Mutating a nanobody against a DUF1364 domain-containing protein from Ralstonia mannitolilytica

Target sequence: MTYRDRKLLSVIHELPCMNCGIHGMTQAAHRNEGKGMGIKTSDALVAALCVDCHRELDSGKNWLREERRDFWNRMYVKTMQQLIERGLIEVAK

Starting nanobody, numbered sequentially along the chain: QVQLQESGGGLVQAGGSLRLSCAASAANFDLFNMGWYRQAPGKERAAAAAAFRSGGTGAADSVKGRFTISRDNAKNTVYLQMNSLKPEDTAVYYCAAQKDIRSGEWYWGQGTQVTVSS

Predicted complex (target, then binder):
Amino acid sequence: MTYRDRKLLSVIHELPCMNCGIHGMTQAAHRNEGKGMGIKTSDALVAALCVDCHRELDSGKNWLREERRDFWNRMYVKTMQQLIERGLIEVAK
Amino acid sequence: QVQLQESGGGLVQAGGSLRLSCAASAANFDLFNMGWYRQAPGKERAAAAAAFRSGGTGAADSVKGRFTISRDNAKNTVYLQMNSLKPEDTAVYYCAAQKDIRSGEWYWGQGTQVTVSS
């Protein structure tokens, strides 16, 4: 069973876009690497991107698969740092 | 290469307005996402507004309703109209450009000082 967490996805909307820094339309951009498995990727694997940066990632022409992976990974690292440093997620207990 | 030059900064009283301009020397300016970022003394540089190559725009929550970004692709220029200025808007304002979000590379101007007196 793939991890699902609606509460986590909702707090992503509170972050600025990890690429451009703009607030207001931040979306949870799931990792796309699990597509071939027939299962939507984990909600734990989301990057905070505004509508425009997310669209570029998903629909940008002439991107190599490695380029999409590298960009998403960089945004994910920033997202996790912000979630923890802002106290939006905590270590249990 | 991309070179960016800001202008329009200065001293203004609280409640006043300023309009910043950024002239870009770039081939294919319309392919760039453009933004205004600011750095107040002792703080990290933060986004103020963005004008995306798709035509979308965005602004930081702290300036929404007061700052408006626009761009003129024919003149290779991006603008920031700043209204209802507050002392906390005092900062160096930087024009920034990103042609290809894949690389994460940003081009930056030299900055223009905006000082808002109370």

All structures and outcomes here are computed predictions, and none comes from an experiment.

1. The S54T variant's affinity for the target is estimated to be close to that of the baseline, the best design so far, which here is the starting nanobody. In CDR2, serine and threonine both hydrogen-bond to D52 on a target helix. Threonine keeps the hydroxyl, and its extra methyl group seems to matter little.

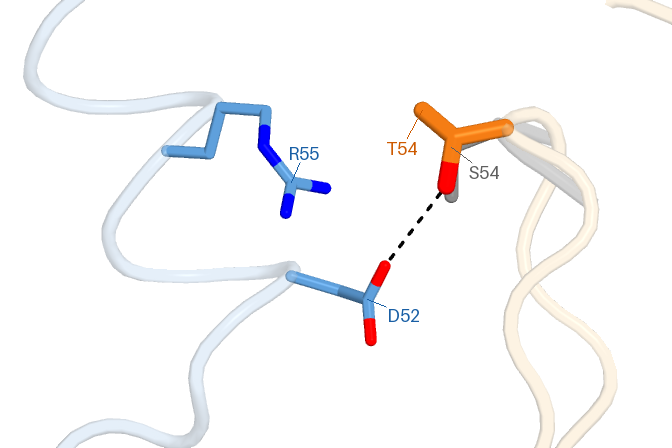
Binder S54T beside target D52 and R55, with the old side chain gray, the new one orange and target residues blue. Throughout, dashed lines are the polar contacts of just the one model drawn; the description keeps to bonds found in a majority of the models.

2. The binder carrying Q98E is predicted to match the baseline in binding. Glutamate has the same reach as glutamine, and from this CDR3 position it preserves the hydrogen bond to N19 in a target loop. The added charge appears to be tolerated.

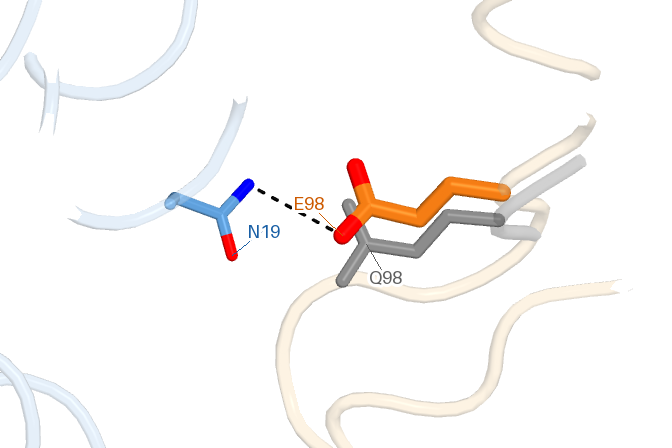
Binder Q98E near target N19.

3. For F52I, predicted binding is much weaker than the baseline's. The CDR2 phenylalanine lies against target C20, C50 and D52, whereas the isoleucine variant cannot be placed reliably on the target. A shorter, branched side chain probably cannot replace the ring's broad face.

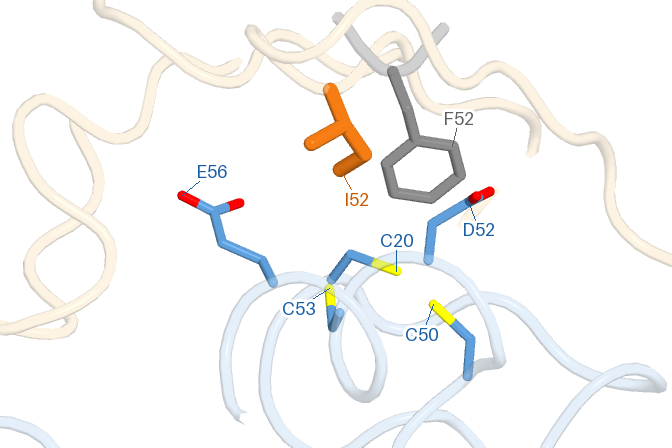
Binder F52I with target C20, C50, D52, C53 and E56.

4. Modelling suggests that A50V enhances recognition of the target. Alanine at this CDR2 position reaches only target I22, while valine also meets C20, plausibly filling space beside this hydrophobic loop. Elsewhere, binder W106 gains a hydrogen bond to the backbone of target N19, and binder D61 leaves target H23. A50V joins the baseline.

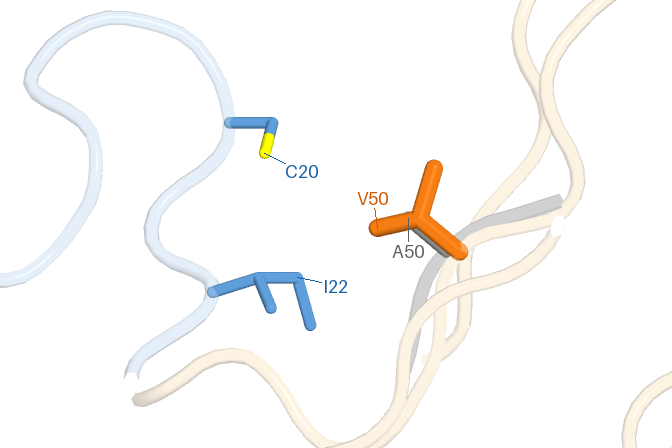
Binder A50V beside target C20 and I22.

5. The affinity of V50A+Q98D is estimated to be far below the baseline's. Restoring alanine removes that position's contact with target C20, and aspartate, shorter than glutamine or glutamate, only grazes target N19. The binder's framework residues Y37 and A47 also lose packing, and W106 loses its hydrogen bond. Undoing A50V presumably explains part of the drop, but Q98D is not tested alone on this baseline.

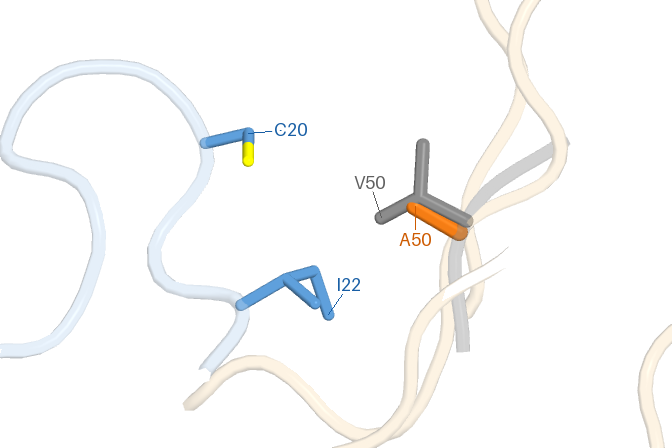
Binder V50A next to target C20 and I22.

6. The binder carrying I101M is predicted to outperform the baseline in binding. Isoleucine in CDR3 contacts target N19, E56, W63 and F71. Methionine keeps these and extends to the helical residues C53 and L57, so its long, flexible side chain seems to fit this largely hydrophobic patch more fully. The gain comes despite the loss of binder W106's hydrogen bond, and I101M is carried forward.

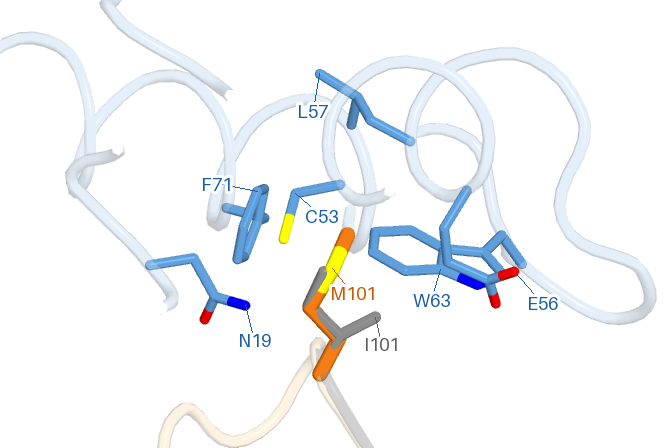
Binder I101M among target N19, C53, E56, L57, W63 and F71.

7. For T57A+G58K, computed binding is on par with the baseline's. In CDR2, alanine gives up threonine's slight contact with target M25. Lysine, replacing a glycine that only skims the target, rests against target I22 and forms a salt bridge with target D52. The contacts do not explain why this brings no gain, and neither mutation is kept.

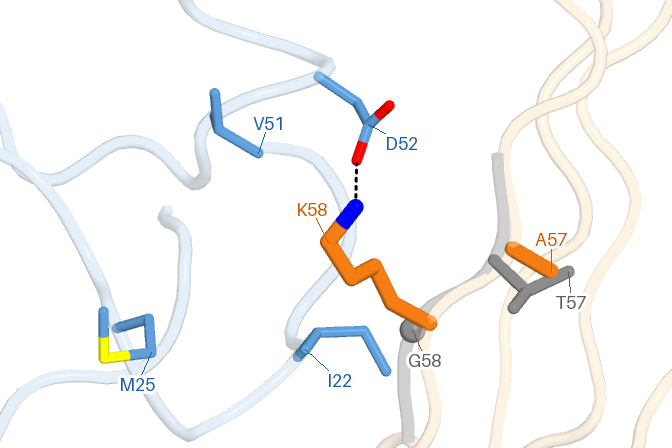
Binder T57A+G58K with target I22, M25, V51 and D52.

8. Modelling suggests that M101I+W106Y greatly hinders recognition. Isoleucine retreats from target N19, C53 and L57. Also in CDR3, tyrosine hydrogen-bonds to the backbone of target N19 but lacks tryptophan's packing against C20, a contact that binder V50 loses too. Reversing I101M probably costs something, and poorer coverage of C20 may add to it.

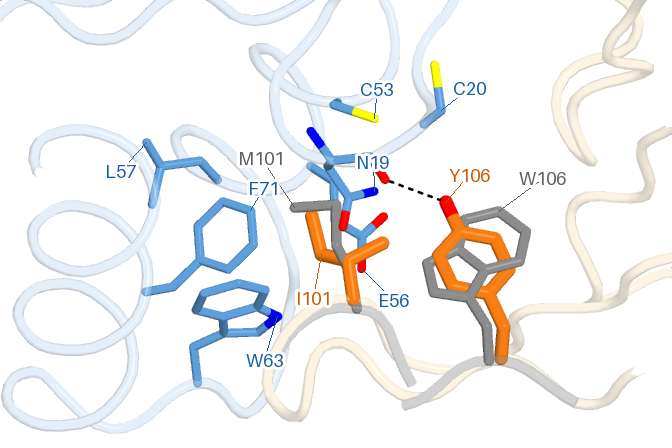
Binder M101I+W106Y with target N19, C20, C53, E56, L57, W63 and F71.

9. The affinity of G58A+R102H is estimated to be much lower than the baseline's. Alanine adds packing against target I22 and M25. In CDR3, histidine stays against target W63 and E67 but loses arginine's salt bridge to E67 and its hydrogen bond to the N62 backbone. Being shorter and mostly uncharged, histidine is the likelier cause, although the mutations are not separated.

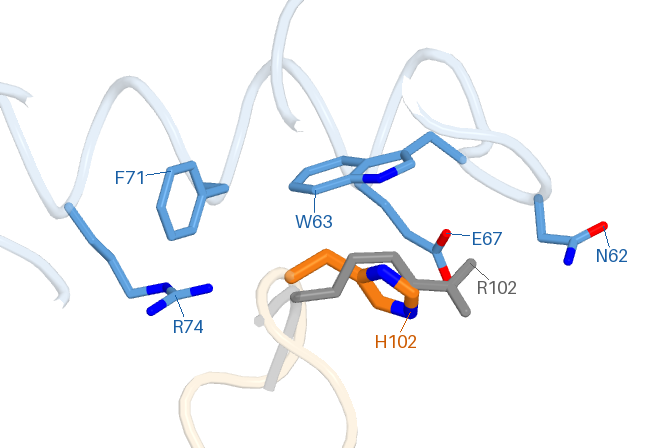
Binder R102H among target N62, W63, E67, F71 and R74.

10. The binder carrying F52I, now alongside V50 and M101, is predicted to underperform the baseline by a wide margin. This time the modelled complex shows what is missing: isoleucine touches target D52 but neither C20 nor C50, and binder Y37 also loses its packing against C20. This supports the inference that the ring is needed to cover these cysteines.

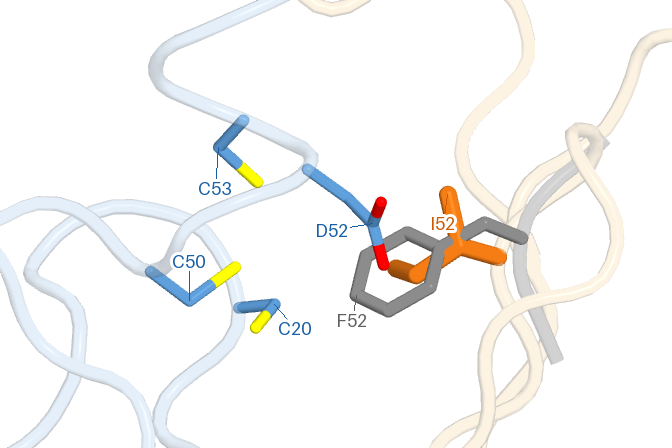
Binder F52I beside target C20, C50, D52 and C53.

11. For R102K+G104P, predicted binding is about as strong as the baseline's. Lysine reproduces arginine's interactions with target N62, W63, E67 and R74, including the salt bridge that histidine lacks. A long, positively charged side chain therefore seems to be what suits this site. The CDR3 proline settles against target R74 without evident benefit, and the baseline stands.

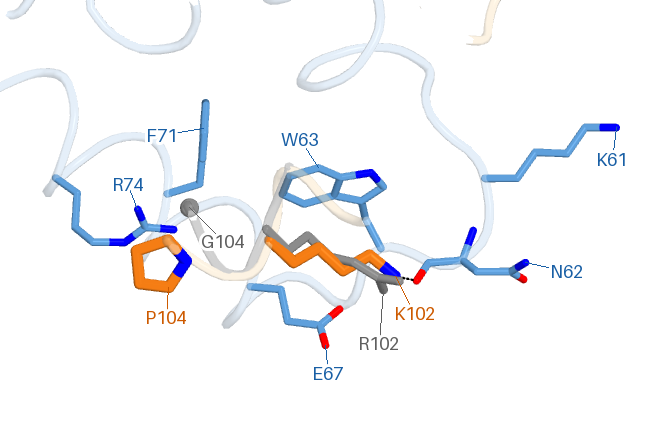
Binder R102K+G104P with target K61, N62, W63, E67, F71 and R74.

12. Modelling suggests that G56V hinders recognition. Both glycine and valine at this CDR2 position merely brush target D52, so the contacts do not account for the loss. The loop may need a backbone conformation that glycine adopts more easily.

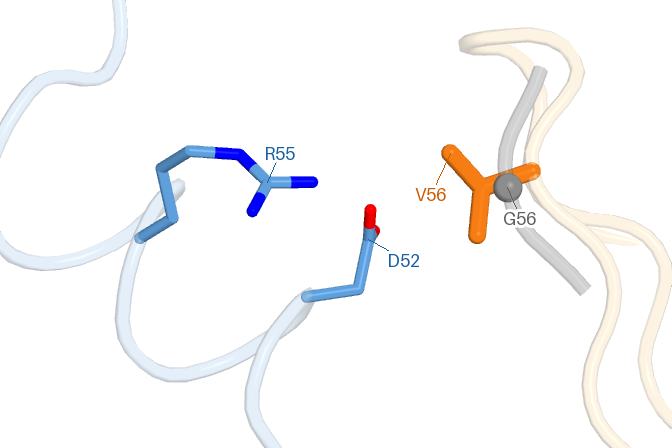
Binder G56V near target D52 and R55.

13. The M101R variant's affinity is estimated to be far lower than the baseline's, and no dependable bound arrangement emerges. Methionine sits among target C53, L57, W63 and F71. Burying a charge there is probably too costly, even with the acidic target residue E56 nearby.

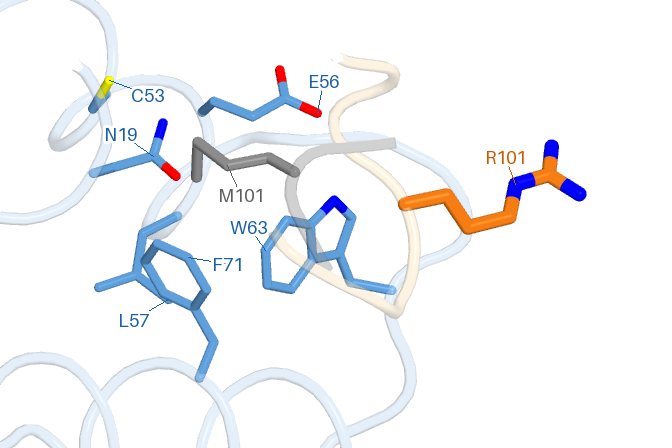
Binder M101R, laid onto the baseline's pose, with target N19, C53, E56, L57, W63 and F71.

14. The binder carrying R53T is predicted to underperform the baseline in binding. The CDR2 arginine forms a salt bridge with E56 on a target helix, while the short, neutral threonine makes no lasting contact. Losing a positive charge near this acidic surface is a plausible cause.

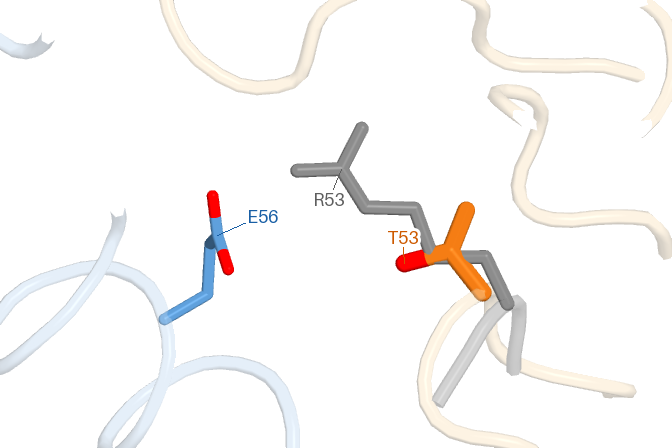
Binder R53T near target E56.

15. For G56Y, computed binding is weaker than the baseline's. Despite its size, tyrosine only skims target D52 and R55. Binder S54 gains a hydrogen bond to target D52, but binder V50 loses contact with target C20. With two quite different replacements both faring worse, glycine may serve the shape of CDR2.

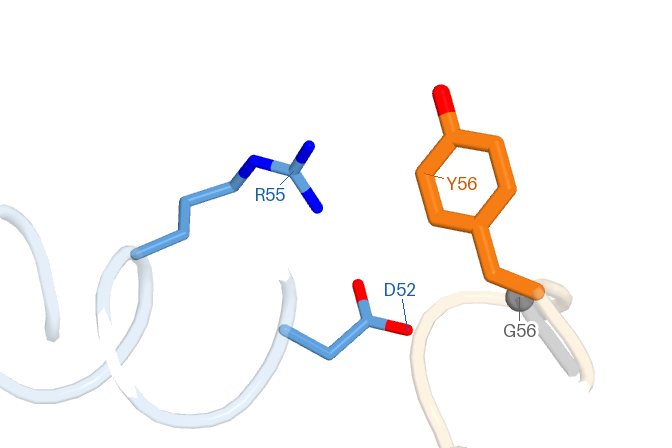
Binder G56Y beside target D52 and R55.

16. Modelling suggests that G58P+K99P enhances recognition. P58 packs against target I22 and M25, which glycine hardly reaches, while neither lysine nor proline at CDR3 position 99 has a steady target contact. Binder F52 gains contact with target C53 and binder W106 regains its hydrogen bond, though binder R53 loses its salt bridge. The prolines may help by stiffening their loops as well as through packing, but neither can be credited alone. Both join the baseline.

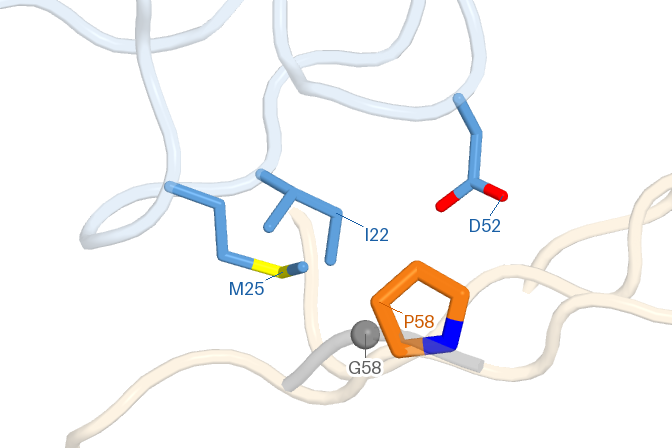
Binder G58P with target I22, M25 and D52.

17. The affinity of P58G+R102N is estimated to be far below the baseline's. Glycine gives up proline's packing on target I22 and M25. Asparagine still touches target W63, but trades the salt bridge with E67 for a hydrogen bond and no longer bonds to the N62 backbone. Either mutation could contribute, though the result fits the earlier preference for length and positive charge at binder position 102.

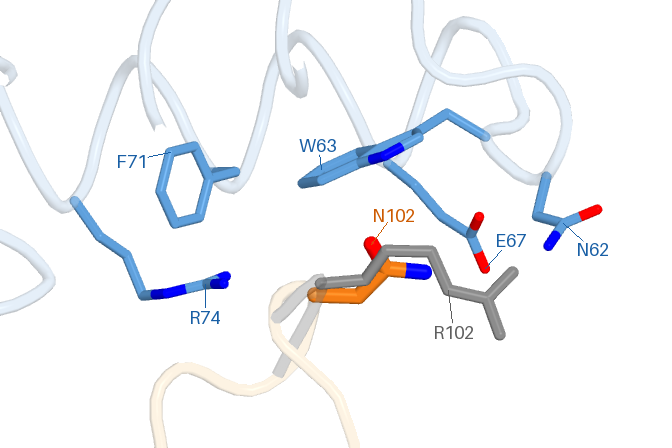
Binder R102N among target N62, W63, E67, F71 and R74.

18. The binder carrying F52W+M101S is predicted to fall far short of the baseline in binding, and it finds no convincing placement on the target. Tryptophan may be too bulky for phenylalanine's place against target C20, C50, D52 and C53. Serine is probably too small and polar to replace methionine against target W63 and F71. Their separate effects are unknown.

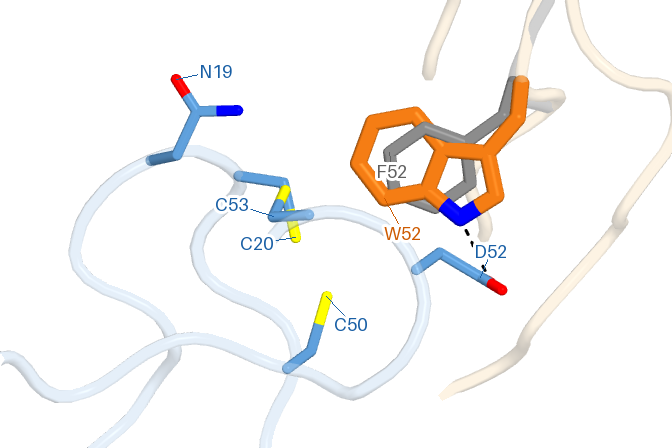
Binder F52W with target N19, C20, C50, D52 and C53.

The best design overall comes from trial 16 and carries A50V+G58P+K99P+I101M. Its interface is modelled with confidence, and it is predicted to bind far better than the starting nanobody.

Final sequence: QVQLQESGGGLVQAGGSLRLSCAASAANFDLFNMGWYRQAPGKERAAAAVAFRSGGTPAADSVKGRFTISRDNAKNTVYLQMNSLKPEDTAVYYCAAQPDMRSGEWYWGQGTQVTVSS

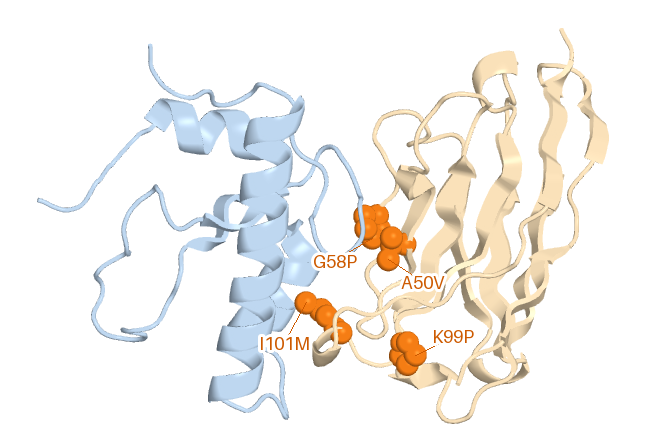
The final complex, with the target pale blue, the binder pale orange and side chains that differ from the start as orange spheres.

Against this target, the predictions favor close hydrophobic coverage of two patches. Around target C20, I22, M25 and C50, they favor valine at binder position 50 and phenylalanine at 52, supported by binder Y37, A47 and W106, with proline at 58 accompanied by proline at 99. Against target C53, W63 and F71, they favor a long, flexible, nonpolar side chain at binder position 101, where methionine is the best of those tried.

For polar contacts, the predictions favor arginine or lysine at binder position 102 to reach target E67 and the N62 backbone, and glutamine or glutamate at 98 to reach target N19. Binder R53 is preferred to threonine, although its salt bridge is absent from the final model. The predictions argue against isoleucine at binder position 52, arginine at 101 and replacing binder G56 with a bulky residue. Less directly, since these mutations come in pairs, they also disfavor shorter side chains at binder positions 98, 101, 102 and 106, and tryptophan at 52.